Binder edits against an IstB-like ATP-binding domain-containing protein

Target sequence: MNGVTVLFTTAIDVINGLSAAQEAGNFQKELKKYLKPSLLVLDELGYLPIDKRGADLLFQVISHRYEQGSIIISTNRAFKDWPEIFNNDATLTSAILDRVLHHAETVVIEGKSYRMKDTVET

Starting binder: SLIRKIIFQYEYGKGPSSRDLKEVVKLNKPLFKKFGKKSLNALRRILERWKERNVDPEIIKQFEKFIKLVEELL

The two are predicted to dock like this:
């Protein structure tokens, strides 16, 4: 490999690609598409809810990349709300969070934090 | 060499305390240097999507500031 690679995708596109590949008998080939890049960018996690199958498929990517490759995730959901993304599966959500948050830098981009300002009064 | 994970959250409600954007860029310098313009382009694609989703202009402005800091690093 003569350079570093970056794959930009969305959580929904990963799920749809893996689901279609699973039905076509090409699951391992499609999975490698998300494992090979040096940097995987998962855009829009939590924009749409994910059903049980989709959550399991996305977890396979996350778990296989765990400590093997760099990842950037963009999301509209605070971590406390992630169970709602992952079909309210507390066990799966915890496993995902453990792998995502380990040695992660969380960048919270806020406008005016009117809700936090109103409740904390500081 | 280091494996880095960066999670960009935006939310209209309260979230964890934000860190200084300059500090976050500094802490993730190995990732941005390793991937160079490719990582910068990825951030720009995220920004474009946030604009398409009509994310709060203040959030957009803050993310634009973050991207500019990464650009200056490179």
């Amino acid at each position: 490999m003569n350079g570093v690679t970056v794959l930009f995708t969305t959580a929904i596109d990963v799920i749809n690609g893996l689901s279609a590949a699973q039905e076509a008998g090409n699951f391992q080939k499609e999975l490698k598409k998300y494992l090979k890049p040096s940097l995987l960018v998962l855009d829009e996690l939590g924009y749409l809810p994910i059903d049980k199958r989709g959550a399991d498929l996305l977890f396979q990517v996350i778990s296989h990349r765990y400590e093997q490759g760099s990842i950037i995730i963009s999301t509209n959901r605070a971590f406390k709300d992630w169970p709602e993304i992952f079909n309210n599966d507390a066990t799966l959500t915890s496993a995902i969070l453990d792998r995502v948050l380990h040695h992660a830098e969380t960048v919270v981009i806020e406008g005016k934090s009117y809700r936090m300002k109103d409740t904390v009064e500081t | 060499s280091l494996i880095r994970k960066i999670i960009f959250q935006y939310e209209y409600g309260k979230g964890p305390s934000s860190r200084d954007l300059k500090e976050v860029v500094k802490l993730n310098k190995p990732l941005f240097k390793k991937f160079g313009k490719k990582s910068l382009n990825a951030l720009r694609r995220i920004l474009e999507r946030w604009k398409e989703r009509n994310v709060d202009p203040e959030i957009i402005k803050q993310f634009e500031k973050f991207i500019k800091l990464v650009e200056e690093l490179l």

All structures and outcomes here come from comparing predicted interfaces, not from measurement.

1. The first variant changed the binder's L to S at position 31 and R to Y at position 53, and ranked far lower than the starting design, which remained the reference. Y53 still reached target E44 and Y47, but the salt bridge to E44 was gone. S31 also lost leucine's faint contacts, so either edit may have contributed.

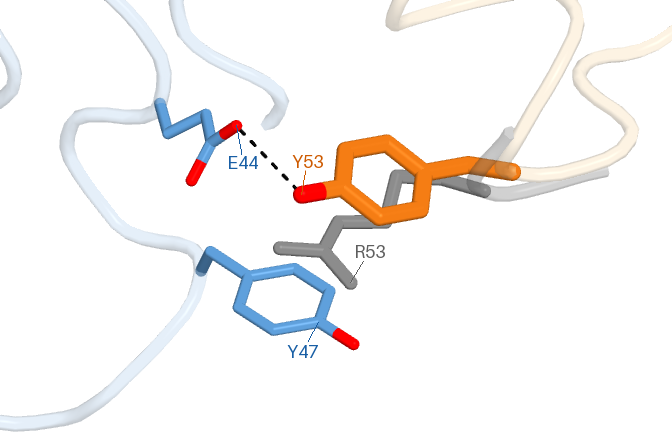
R to Y at position 53 beside target E44 and Y47, with the old side chain gray, the new one orange and target residues blue. Only one of the repeated predictions is pictured each time, with dashes for its possible hydrogen bonds; the text counts only contacts that most of the models share.

2. With F to L at position 8, V to K at position 24 and F to L at position 66, predicted binding was essentially unchanged, and the reference stayed. Binder L8 kept phenylalanine's contacts with target I72, S74 and V107, suggesting this strand position does not require a ring. K24 added a hydrogen bond to the target's T106 backbone.

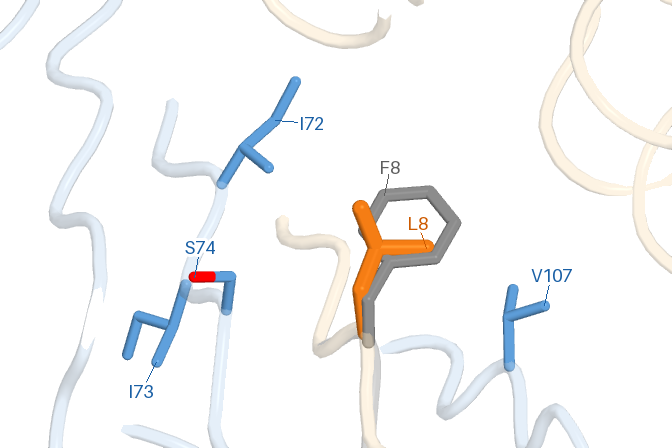
F to L at position 8, with target I72, I73, S74 and V107.

3. Combining E to W at position 11 with I to E at position 59 underperformed the reference in silico. Binder W11 settled against target A78, while E59 kept target I109 and E110 but lost G111. A carboxylate between a hydrophobic residue and another acid is a plausible liability.

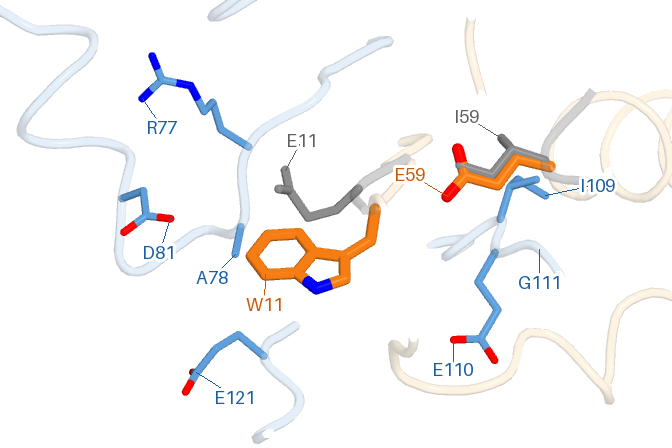
E to W at position 11 and I to E at position 59, with target A78, I109, E110 and G111.

4. K to E at position 5 plus R to L at position 19 ranked about level and was not kept. Binder E5 retained its strand pairing with target E105 but left V100, and L19 gave up a salt bridge to E105. New contacts elsewhere may have compensated.

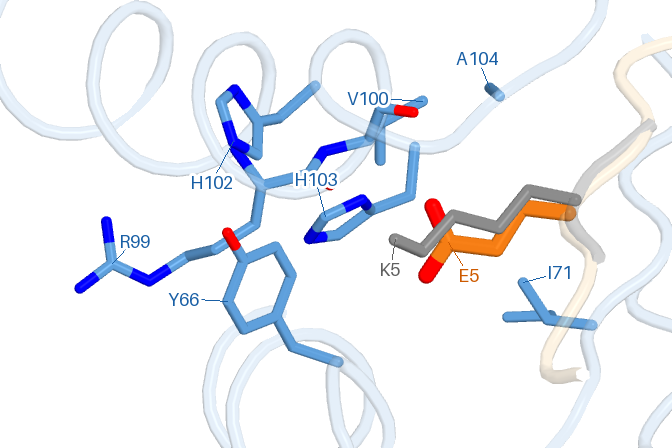
K to E at position 5, with target I71, V100 and A104.

5. The calculation strongly disfavored Q to E at position 9 with G to Q at position 13. Binder Q9 had rested on target T75 and F79 and paired its backbone with V107 and I109; E9 only grazed the target, as did Q13. Charge in this largely nonpolar site may have loosened the strand.

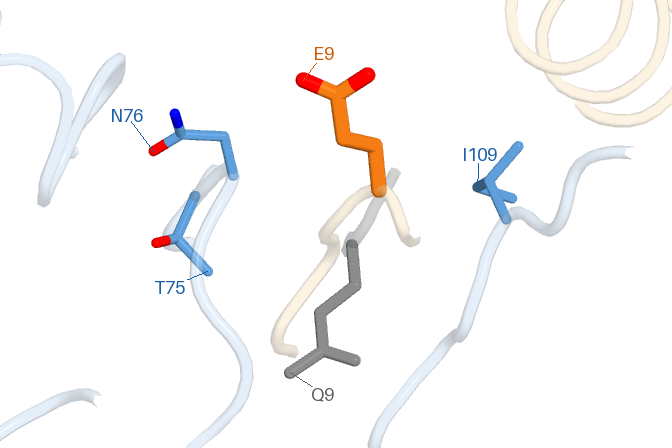
Q to E at position 9 near target T75, N76 and I109, with the old binder overlaid on the new pose.

6. Q to I at position 9 and Q to V at position 62 were together predicted to boost binding, giving a new reference. Binder I9 preserved the strand pairing and added target T106 and V108 to its contacts, while V62, in the third helix, sat against target I109. Both plausibly improved hydrophobic fit, though neither was tested alone.

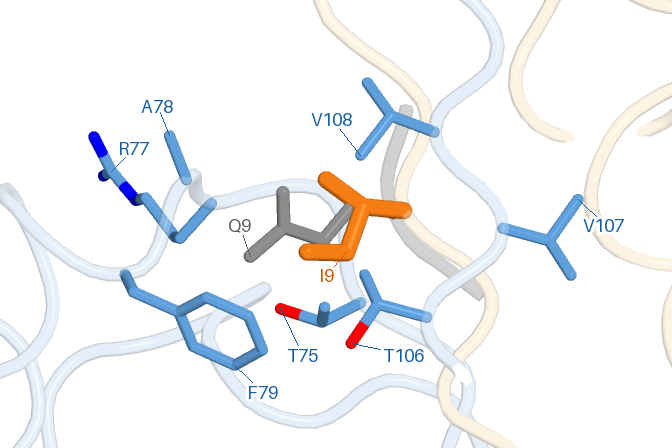
Q to I at position 9, with target T75, F79, T106 and V108.

7. A variant with K to I at position 5, Y to F at position 10 and P to T at position 16 ranked far lower. Binder I5 traded target I71 for H103, and F10 traded N76 for I109. Binder E11 also lost several contacts, so a disturbed loop after the strand may have been responsible.

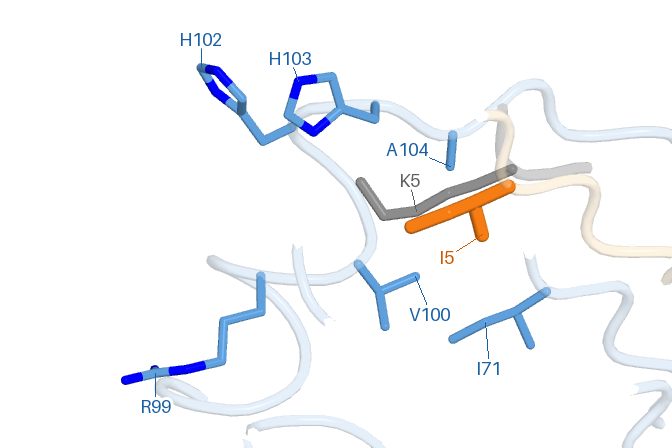
K to I at position 5, with target I71, V100, H103 and A104.

8. K to I at position 5, now with E to G at position 11 and V to Q at position 24, outperformed the reference in silico and replaced it. Binder I5 lay against target I71, V100, H103 and A104, adding a backbone hydrogen bond to H103. G11 removed an acid near target E110, and Q24 engaged target V107. Credit cannot be divided, but isoleucine alone seems unlikely to explain the previous drop.

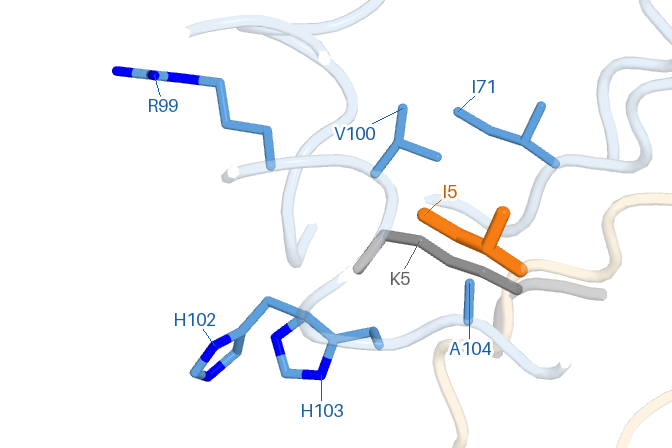
K to I at position 5, among target I71, V100, H103 and A104.

9. Predicted binding was sharply reduced by G to K at position 11, Q to E at position 24 and F to L at position 66. Binder K11 gained a salt bridge to target E110. However, L66 lost target V107 and E24 put an acid against that valine, which may have outweighed the gain.

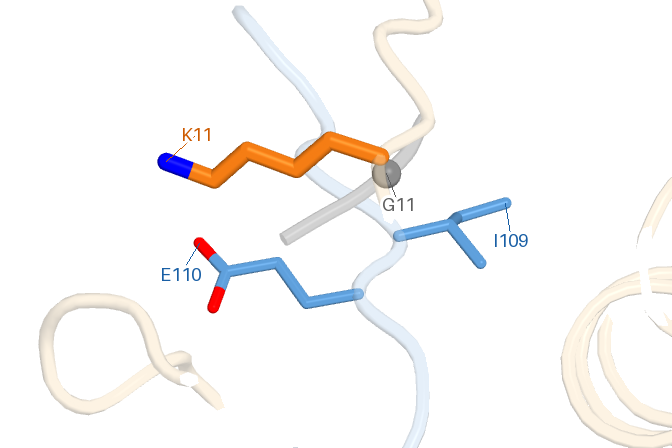
G to K at position 11, with target I109 and E110.

10. Y to E at position 12 with D to N at position 56 left predicted binding about the same, and neither was carried forward. Binder residue 12 shifted from target E110 and G111 to S113, while N56 hydrogen-bonded to the target's K112 backbone. These loop changes apparently balanced out.

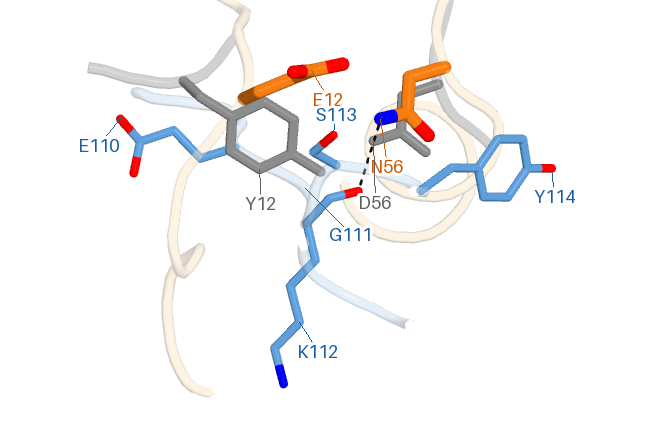
Y to E at position 12 and D to N at position 56, with target E110 through Y114.

11. Together, K to E at position 14, L to D at position 27 and A to S at position 42 were predicted to diminish binding. Binder E14 let go of target N76 and A78, D27 brought like charge beside target E105, and S42 only brushed target F8. Any of these could have been costly.

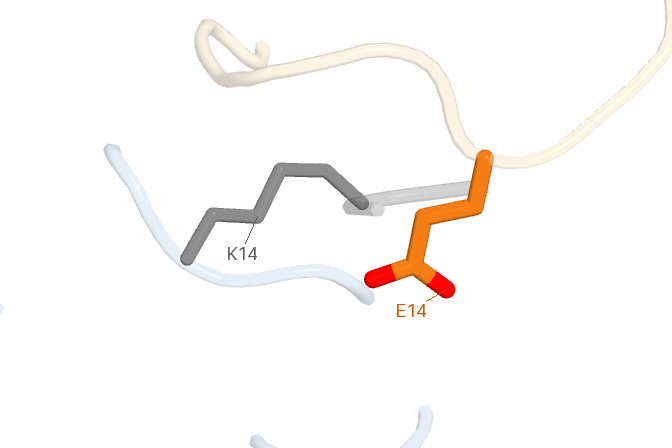
K to E at position 14, with the old binder overlaid on the new pose and no target residue near enough to draw.

12. Y to W at position 12, L to F at position 27 and I to V at position 46 greatly underperformed in silico. In the binder's second helix, I46 had touched target F8, V41 and S74; the shorter valine reached only F8. That may have left a gap, although W12 also shifted along the target's loop.

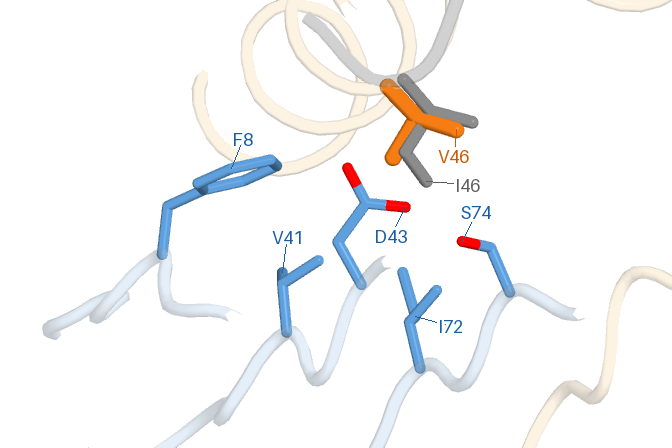
I to V at position 46, with target F8, V41 and S74.

13. The calculation was indifferent to P to T at position 16 with R to K at position 45, so the reference stood. Binder T16 made hydrogen bonds to the target backbone at V108 and E110, perhaps offset by binder S18 losing its pairing with V108. K45 leaned on target F8 as arginine had.

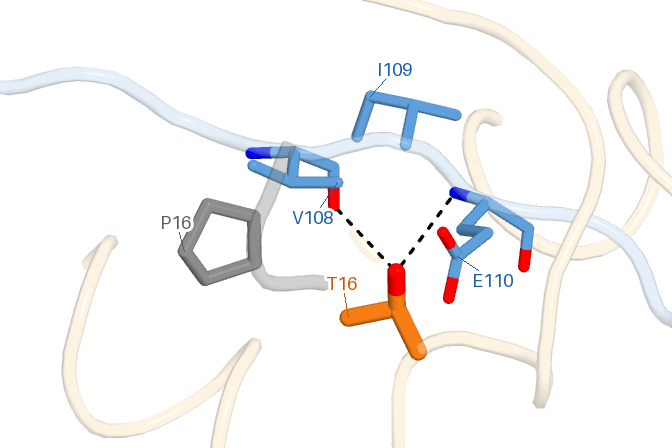
P to T at position 16 near target V108, I109 and E110, with the old binder overlaid on the new pose.

14. I to V at position 6 plus D to N at position 56 ranked lower. Binder V6 kept its backbone bonds to target I71 and I73 but no longer reached I72. Residue 56 made no lasting contact before or after, so the missing methyl group is the likelier cause.

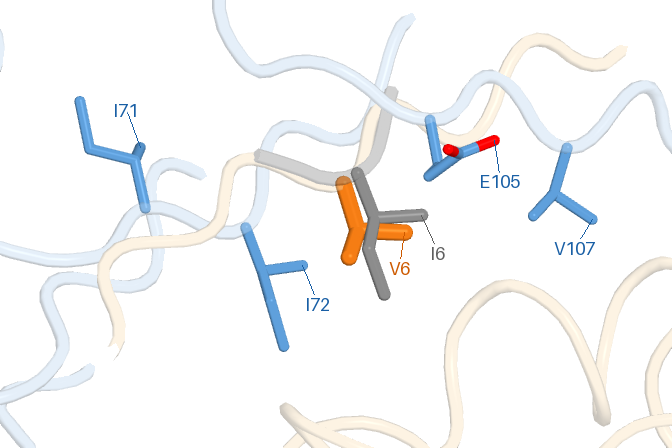
I to V at position 6, with target I71, I72, E105 and V107.

15. L to R at position 27 with R to K at position 45 was disfavored by the calculation. Binder R27 added a salt bridge to target E105, and K45 stayed on target F8. These local contacts do not explain the decline, though binder Y12 and K14 lost contacts elsewhere.

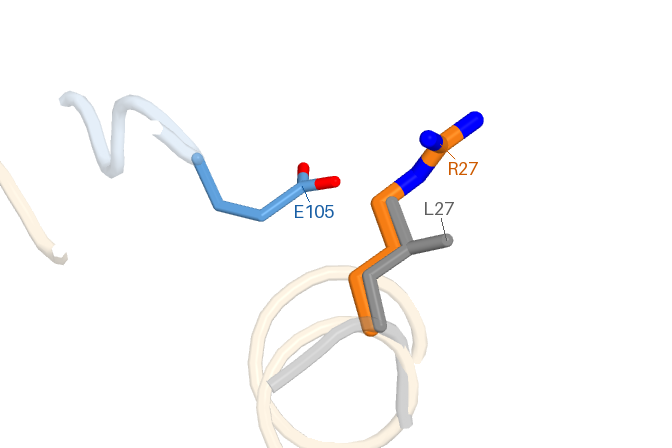
L to R at position 27, with target E105.

16. Changing I to R at position 5 and V to S at position 62 reduced predicted binding. Binder R5 bridged to target E105 but left the I71, V100 and A104 patch and lost its backbone pairing. S62 exchanged contact with target I109 for a hydrogen bond to E110's backbone. The polar gains apparently did not cover the losses.

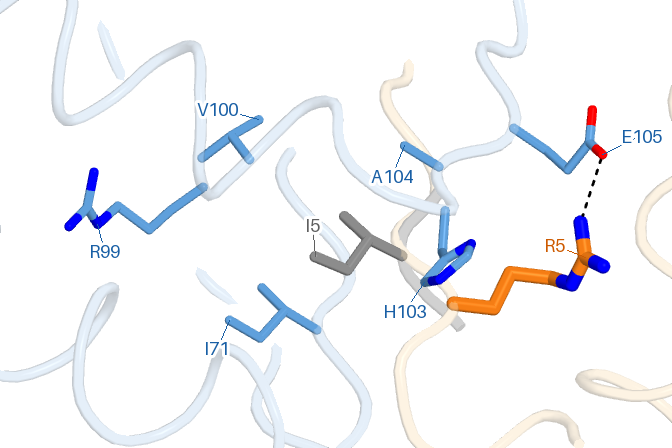
I to R at position 5, with target I71, V100, A104 and E105.

17. I to H at position 5, K to W at position 34 and V to E at position 62 ranked alongside the reference without replacing it. Binder H5 retained isoleucine's contacts and pairing, and W34 stayed on target V4. E62 held target I109 while bridging to R115. Preserved packing may explain the tolerance.

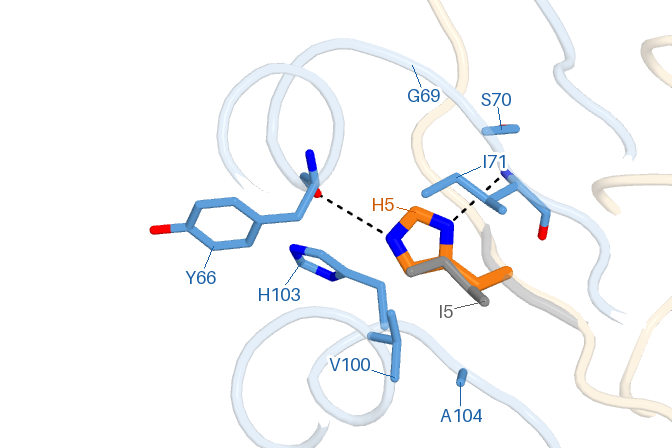
I to H at position 5, with target S70, I71, V100, H103 and A104.

18. L to I at position 31, K to F at position 34 and I to L at position 59 underperformed in silico. Binder I31 lost only glancing contacts, F34 kept target V4, and L59 kept target I109 and E110. The contacts offer no clear explanation.

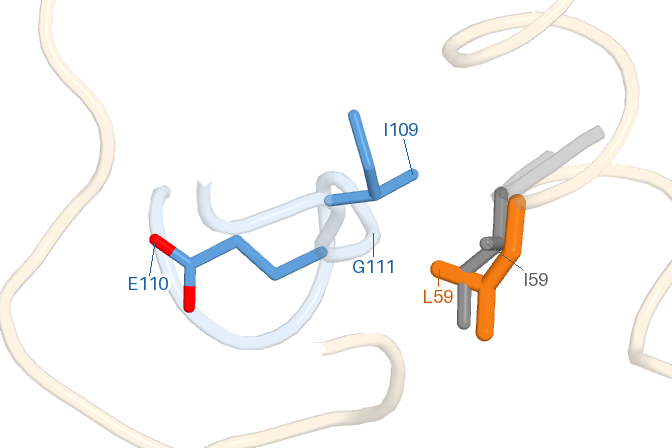
I to L at position 59, with target I109, E110 and G111.

The best design was variant 8, carrying I5, I9, G11, Q24 and V62. It ranked far higher than the start, with a confidently predicted interface.

Final binder: SLIRIIIFIYGYGKGPSSRDLKEQVKLNKPLFKKFGKKSLNALRRILERWKERNVDPEIIKVFEKFIKLVEELL

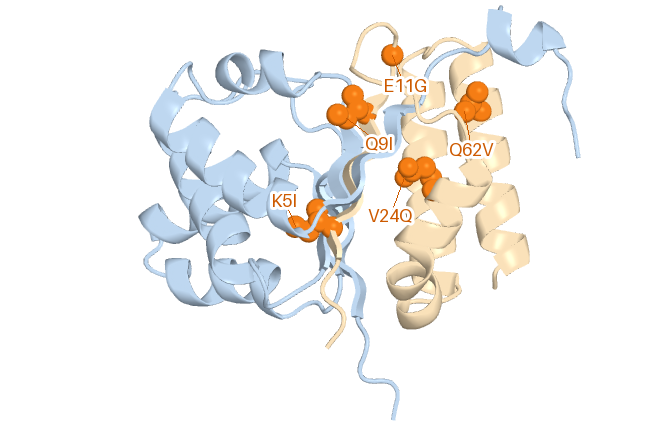
The final complex, with the target pale blue, the binder pale orange and side chains that differ from the start as orange spheres.

The predictions favor a binder strand, residues 4 to 10, paired with target I71 to T75 on one side and H103 to I109 on the other. Hydrophobic side chains suit it: isoleucine at 5, 6, 7 and 9 and phenylalanine at 8, with H5 and L8 tolerated. In the helices, they favor keeping F35 and I46 against the target's sheet, R49 and R53 beside target E44, and W50, I59, V62 and F63 around target I109.

Since edits always came in groups, what to avoid is inferred. The calculations disfavored variants with an acid at binder position 9, 27 or 59, valine at 6 or 46, or tyrosine at 53. New salt bridges never came with improved predicted binding, so keeping the strand paired and its hydrophobic contacts filled appears to matter more.